Shaping a nanobody for the BTB domain of zebrafish Kelch-like protein 24a

A surface that mixes a strand edge, hydrophobic helical side chains and charged loops poses several chemical problems at once. A binder has to cover the greasy groups while supplying partners for the polar groups it cuts off from water. The target here, the BTB domain of Kelch-like protein 24a from Danio rerio, presents such a surface to a nanobody.

Target sequence: TDVIISVQGREFPCHRAVLSACSSYFRAMFCNDHRESREMVVEINGIQADAMDTFLQYVYTGRACITT

Starting nanobody: EVQLVESGGGLVQAGGSLRLFCAASGFTISNHNVAWLRQAPGKRREWVAYIDVNGIKAYADSVRDRFTISRDNAKNTVSLQMNSLKPEDTAIYFCAATPHYELGNIQDDDSYDHWGQGTQVTVSS

Computed backbone of the complex, before any changes:
């Protein structure tokens, strides 16, 4: 893993490539012409940690589902 | 004229705290994504923290438990609370901003349109 997503203090180790494939926001965030990678934590407010967990399980099984 | 002005830097003992402020004039910070970057003597400038218009935040792992970025749109400012400071945090700290519709890599200097002149933070042992 190369990025940590933090929601309500709960940490989800992720891969930038997976997040970029599912989200234009993360794709832009991680787009880099110079590849000096600093490890980072992205803190997201306004969602529940269980919802993020469910979303990431879904994304990592190859089923990208964007819900509002 | 569009400006960003950093303030709040200074000399502090290791383990201490400082709060930096980045004040915008000539534009509305609420429409901008904002980052803090720092440059230590003899080193390249490096990204430290980021906040977007929706309040999503990102931190370099080395500062994630010690620094907090916040936005105050009513005062047209962004701040960086720095706790548990270490000598390695000694640097000139810059705030930088870009309109929210200009998407780019948050760690890349080229992603940001507006830059402050920087404020010195010195952490003594």
């Amino acid at each position: 893993t190369d990025v940590i997503i933090s929601v309500q203090g709960r940490e989800f180790p992720c891969h930038r490539a997976v997040l970029s494939a599912c989200s234009s926001y993360f794709r832009a965030m991680f787009c880099n012409d110079h590849r000096e990678s600093r490890e980072m934590v992205v803190e997201i407010n306004g969602i529940q940690a269980d919802a993020m967990d469910t979303f990431l399980q879904y994304v990592y099984t190859g089923r990208a589902c964007i819900t509002t | 004229e569009v400006q960003l002005v950093e303030s709040g830097g200074g000399l502090v003992q290791a383990g201490g705290s400082l709060r930096l402020f980045c004040a915008a004039s000539g534009f509305t910070i609420s429409n901008h994504n904002v980052a803090w970057l720092r440059q230590a003597p003899g080193k390249r400038r490096e990204w430290v923290a980021y906040i977007d218009v929706n309040g999503i935040k990102a931190y370099a792992d080395s500062v994630r438990d010690r620094f907090t970025i916040s936005r105050d749109n009513a005062k047209n400012t962004v701040s960086l609370q720095m706790n548990s400071l270490k000598p390695e945090d000694t640097a000139i700290y810059f705030c930088a901003a870009t309109p929210h519709y200009e998407l780019g890599n948050i760690q890349d200097d080229d992603s940001y349109d507006h830059w402050g002149q920087g404020t010195q933070v010195t952490v003594s042992s």

All structures and outcomes here come from computation, and none from experiment. Numbering runs sequentially along each chain rather than by an antibody scheme. Each mutant is made from, and compared with, the working design, meaning the best so far.

Does K57P+A58Y, in CDR2, leave binding intact?

Prediction: No, it severely impairs binding. In the starting design, binder K57 shares a backbone hydrogen bond with target E43, and binder A58 rests against target V42. The mutant has no reliable bound pose. Proline lacks an amide hydrogen and tyrosine is far larger than alanine, so either could disrupt this close pairing of strands.

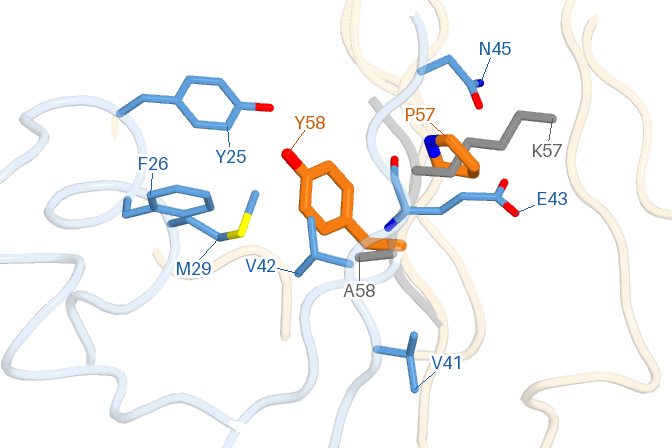
K57P+A58Y overlaid on the earlier pose near target V41, V42 and E43, with old side chains gray, new ones orange and target residues blue. Throughout, dashed lines are the polar contacts of just the one model drawn; the discussion ignores those that don't recur across predictions.

Is the effect of Y59A+Q107L on affinity enhancing, neutral or detrimental?

Prediction: Strongly detrimental. Binder Y59, in CDR2, pairs its backbone with target V41. Binder Q107, in CDR3, lies against target R38 and M40 and hydrogen-bonds to the backbone of that arginine. The mutant cannot be placed with confidence, but leucine cannot make the glutamine's hydrogen bond, and losing the tyrosine ring may add to the cost.

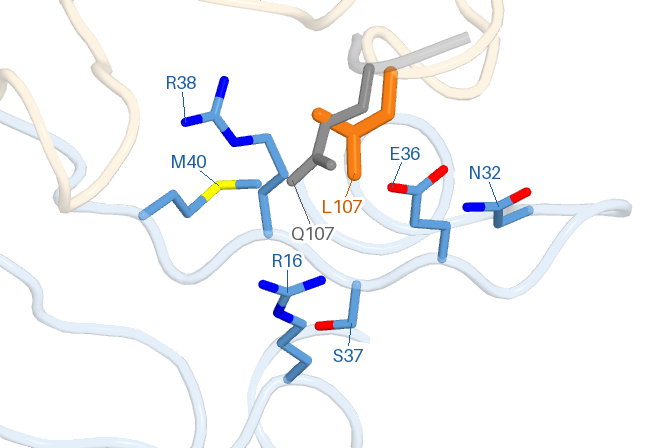
Q107L overlaid on the earlier pose near target S37, R38 and M40.

Would I56N+I106V help or hurt the interaction with the target?

Prediction: Help. In CDR2, I56 touches target Y25 and I44; asparagine keeps the I44 contact and adds a hydrogen bond to the backbone of target N45. In CDR3, V106 retains the backbone bond and packing with target M29 but no longer reaches M40. Elsewhere, binder Y59 gains contact with target E43 and binder N105 with target F30, while N105 loses its backbone bond to target A28 and binder Q107 leaves target M40. The new polar bond may explain the gain, though neither replacement is tested alone. Both enter the working design.

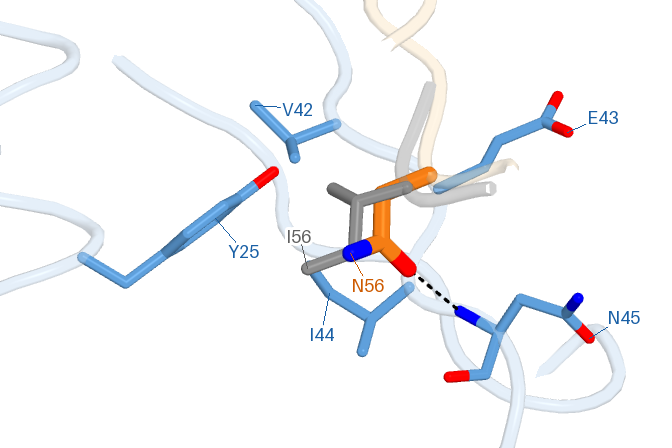
I56N beside target Y25, I44 and N45.

Could N56K+N105I give the binder a tighter hold on the target?

Prediction: No, a much looser hold, with no dependable pose. Binder N105, in CDR3, hydrogen-bonds to target D33 and to the backbone of target F30 and C31, which an isoleucine side chain cannot do. Lysine may also be too long to reproduce the bond from binder N56 to target N45.

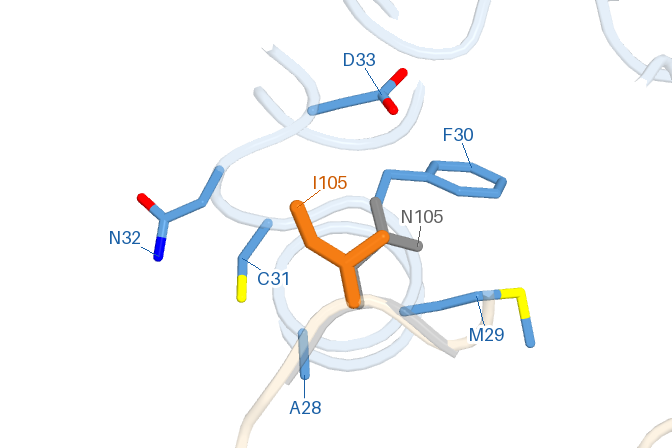
N105I overlaid on the earlier pose near target F30, C31 and D33.

Does G55L+L103M leave binding intact?

Prediction: Yes, and it improves it greatly. In CDR2, G55 only grazes target N45, whereas leucine settles against it. In CDR3, L103 contacts target A28, whereas methionine spans Y25, A28 and M29. Its longer, flexible side chain plausibly follows this hydrophobic helical patch better. Binder N105 also trades its packing with target F30 for the backbone bond to A28, and binder Q107 regains target M40. The credit belongs to the pair, and both replacements are carried forward.

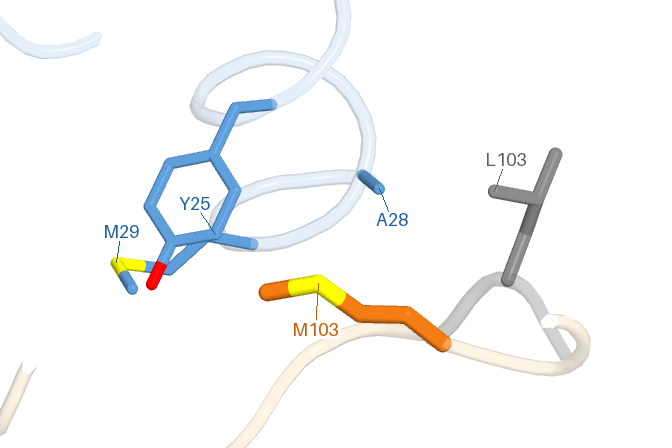
L103M beside target Y25, A28 and M29.

How should N56V+A58V be classified for affinity: enhancing, neutral or detrimental?

Prediction: Highly detrimental, and no convincing complex emerges. Valine at binder position 56 cannot offer a side-chain hydrogen bond to target N45. At position 58, its branched side chain may crowd target V42, where alanine places only a methyl group.

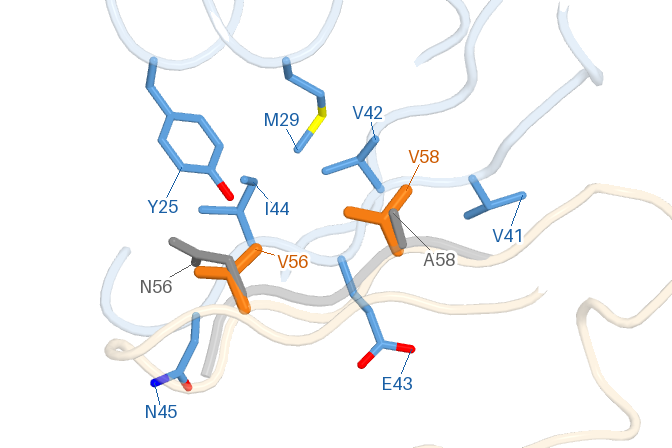
N56V+A58V overlaid on the earlier pose near target V42, I44 and N45.

Would K57H+G104V help or hurt the interaction?

Prediction: Hurt, badly. Binder K57 pairs with the backbone of target E43, and G104 in CDR3 just brushes target A28, M29 and C31. The mutant's placement is too uncertain to show a cause. One possibility is that the loop needs the small size or backbone freedom of glycine.

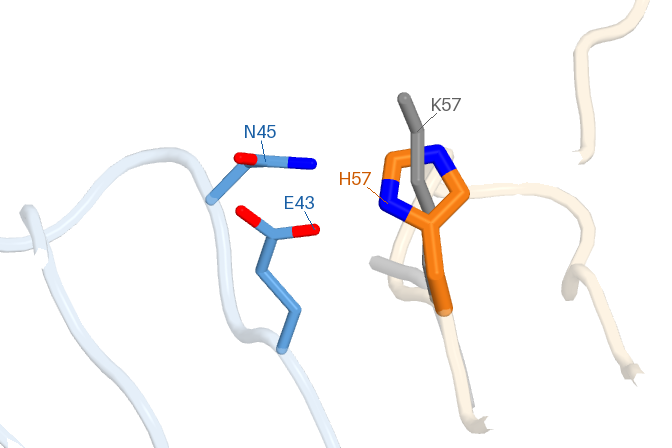
K57H beside target E43 and N45.

Could N54P+N56D tighten the binder's hold?

Prediction: No, it loosens it greatly, leaving no trustworthy pose. Both CDR2 asparagines hydrogen-bond with target N45, N54 through its own backbone. Proline may distort that stretch, while aspartate lacks the side-chain donor of asparagine and brings negative charge near target E43.

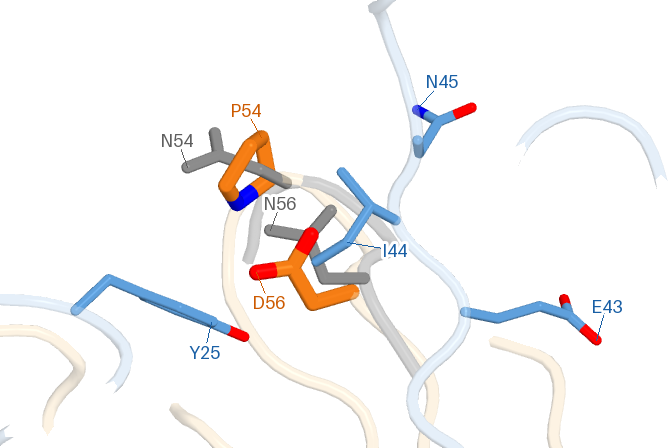
N54P+N56D overlaid on the earlier pose near target E43, I44 and N45.

Does binding remain intact with H32Y+M103L?

Prediction: No, it is impaired. Binder position 32, in CDR1, makes no consistent target contact with either side chain. Leucine at 103 keeps target A28 but gives up Y25 and M29, and binder Q107 loses target M40. This supports a role for the reach of methionine, although an indirect effect of H32Y remains possible.

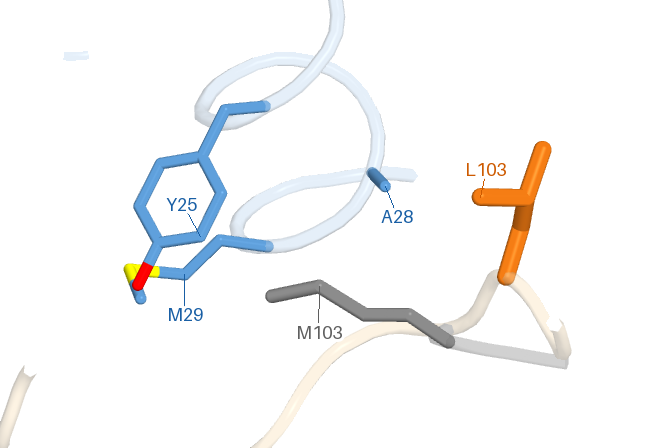
M103L beside target Y25, A28 and M29.

Is L55E+Q107I enhancing, neutral or detrimental for affinity?

Prediction: Detrimental. Binder E55 still lies against target N45, as leucine does. Binder Q107 nestles against target S37, R38 and M40, but isoleucine only skims S37 and M40 and cannot bond to the arginine's backbone. In the binder framework, E46 loses its packing with target R38 and W47 its hydrogen bond to it. A disturbed fit around this target loop is the likely cost.

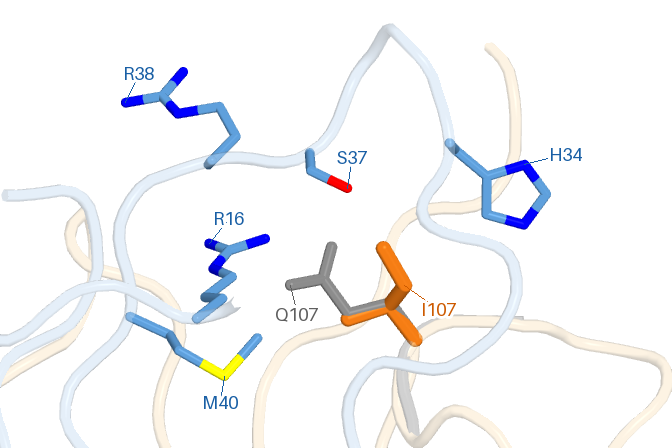
Q107I beside target S37, R38 and M40.

Would Y50N+Y59M, both in CDR2, help or hurt the interaction?

Prediction: Hurt. Binder Y50 lightly touches target Y25 and M29, while asparagine makes no lasting contact. Binder M59 keeps the backbone bond to target V41 but lacks the tyrosine's contact with E43. The hydrogen bond from binder D52 to target Y25 also disappears, as do the contacts of binder M103 with target A28 and binder Q107 with target M40. The rings may therefore help to position other interface residues.

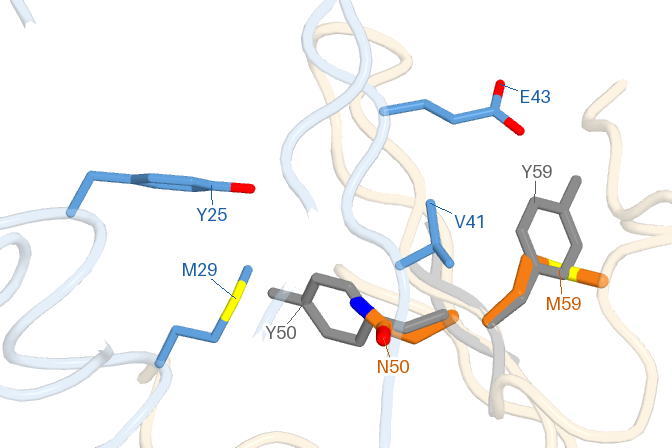
Y50N+Y59M beside target Y25, M29, V41 and E43.

Could N56I+M103L give a firmer grip on the target?

Prediction: No, a far weaker grip, with no reliable pose. The replacements remove the amide that bonds to target N45 and the methionine that reaches target Y25 and M29. Yet both restore residues of the starting design, which does have a bound pose, so these contacts do not fully explain the size of the drop.

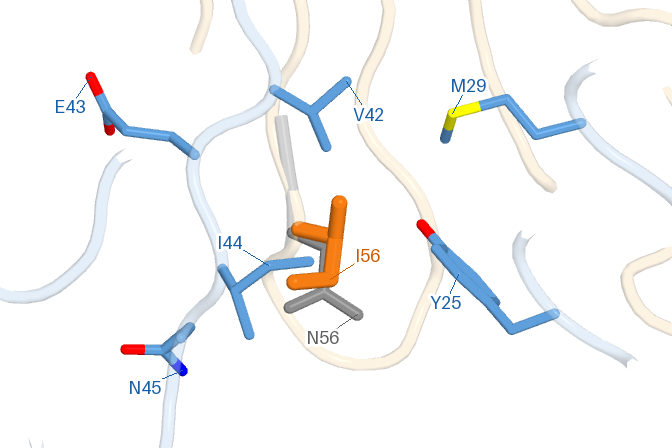
N56I overlaid on the earlier pose near target Y25, I44 and N45.

Does A58Y+Q107T preserve binding?

Prediction: No, it impairs binding severely, and the bound arrangement is uncertain. Tyrosine at binder position 58 probably lacks room beside target V42. Threonine at 107 is polar, but may be too short to reach the backbone of target R38 as glutamine does.

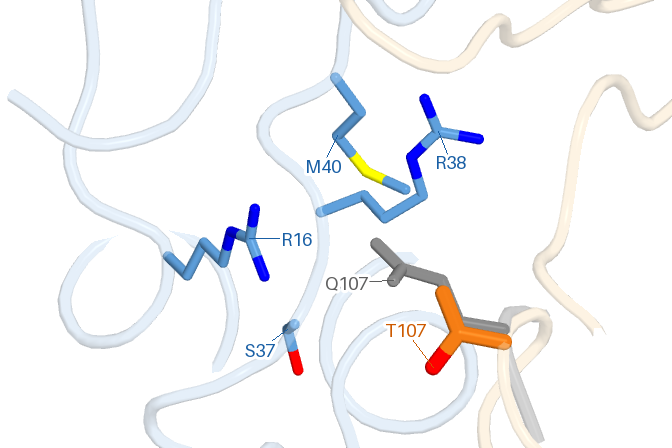
Q107T overlaid on the earlier pose near target S37, R38 and M40.

Which describes the effect of K57D+A58T on affinity: enhancing, neutral or detrimental?

Prediction: Detrimental, by a wide margin. Without a dependable pose, the cause can only be inferred. Aspartate reverses the binder's charge next to target E43, and threonine adds a branched side chain where alanine meets target V42.

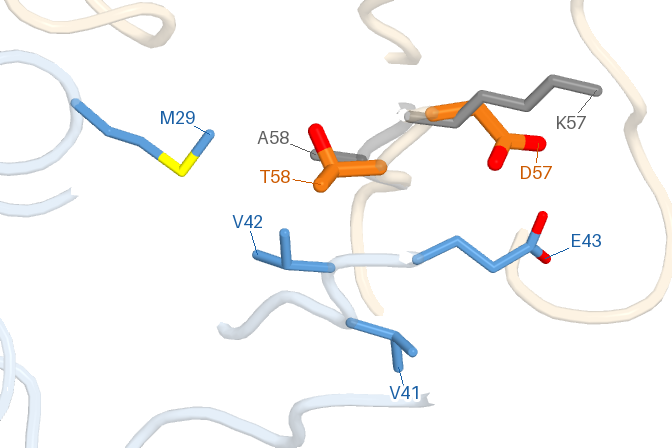
K57D+A58T overlaid on the earlier pose near target V41, V42 and E43.

Would D52V+N105Y help or hurt the interaction?

Prediction: Hurt, considerably, and the mutant finds no convincing placement. Valine cannot keep the hydrogen bond from D52 in CDR2 to target Y25. Tyrosine may be too bulky for the spot where binder N105 bonds with target A28, C31 and D33.

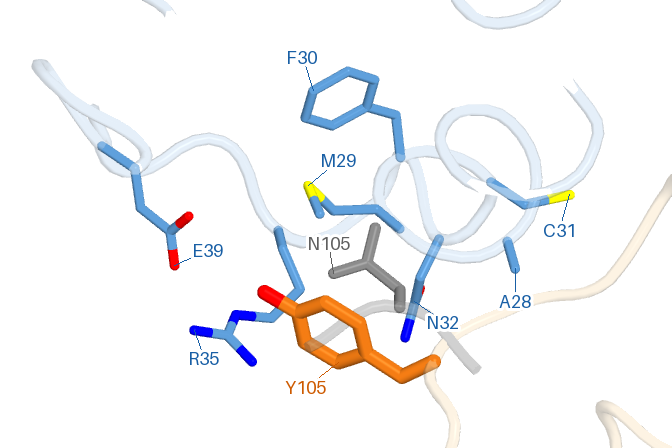
N105Y beside target A28, F30 and C31.

Could Y59I+N105L give the binder a tighter hold?

Prediction: No, a much looser one. Binder I59 keeps the backbone bond to target V41 but loses the contact with E43, and neighboring A58 comes away from target V42. Binder L105 rests against target A28, F30 and C31 without any of the asparagine's hydrogen bonds. Hydrophobic contact appears to be a poor substitute along this polar loop.

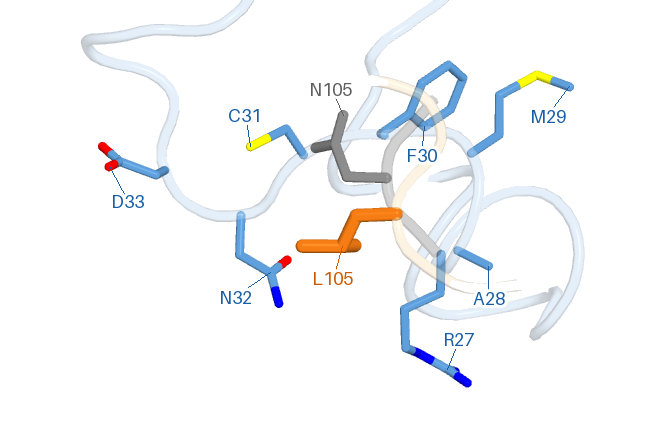
N105L beside target A28, F30, C31 and D33.

Does N105M+V106I leave binding intact?

Prediction: No, it greatly impairs binding. Binder M105 touches target C31 but loses the hydrogen bonds to A28, C31 and D33. Binder I106 adds contact with target M40, yet framework E46 and A60 lose their packing with target R38, and W47 its hydrogen bond to it. The extra hydrophobic contact apparently cannot offset these losses.

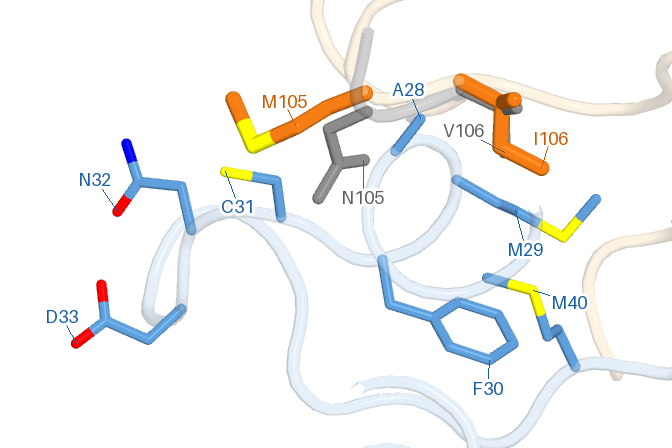
N105M+V106I beside target M29, C31, D33 and M40.

Is the effect of K57V+Q107R on affinity enhancing, neutral or detrimental?

Prediction: Strongly detrimental. Binder V57 keeps the backbone bond to target E43 and also leans against it. Binder R107 gives up the glutamine's contacts with target S37, R38 and M40 and puts positive charge near target R16. The salt bridge from binder E46 to target R38 is lost too. These changes point toward Q107R, though it is not tested alone.

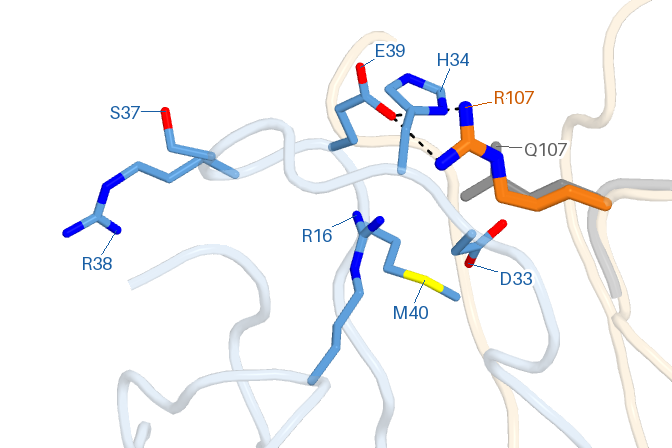
Q107R beside target R16, S37, R38 and M40.

The best design overall is G55L+I56N+L103M+I106V. It is predicted to bind far better than the starting nanobody, with moderate confidence in the modelled interface.

Final nanobody: EVQLVESGGGLVQAGGSLRLFCAASGFTISNHNVAWLRQAPGKRREWVAYIDVNLNKAYADSVRDRFTISRDNAKNTVSLQMNSLKPEDTAIYFCAATPHYEMGNVQDDDSYDHWGQGTQVTVSS

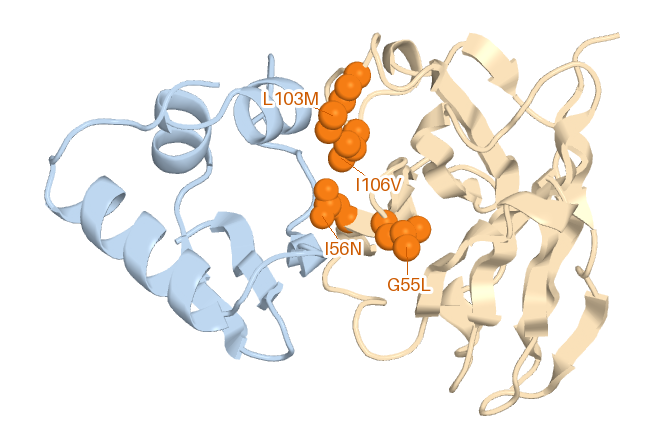
The whole final complex, with the target pale blue, the binder pale orange and the side chains that differ from the start as orange spheres.

The predictions favor a binder that pairs its backbone at positions 57 and 59 with target E43 and V41. Along this stretch they favor a small alanine at 58, tyrosine at 59, a neutral hydrogen-bond donor such as asparagine at 56, and leucine at 55. In CDR3 they favor flexible methionine at 103 over the target's helical patch, glycine at 104 and valine at 106, together with the amides of N105 and Q107, which bond to the backbone of the target's loops. Binder D52 holds target Y25, and framework E46 and W47 engage target R38.

The predictions argue against proline in the contacting stretch of CDR2, added bulk at 58, hydrophobic replacements at 105 or 107, and like charges near target R16 or E43. Because every mutant carries a pair of replacements, each single-position preference remains an inference.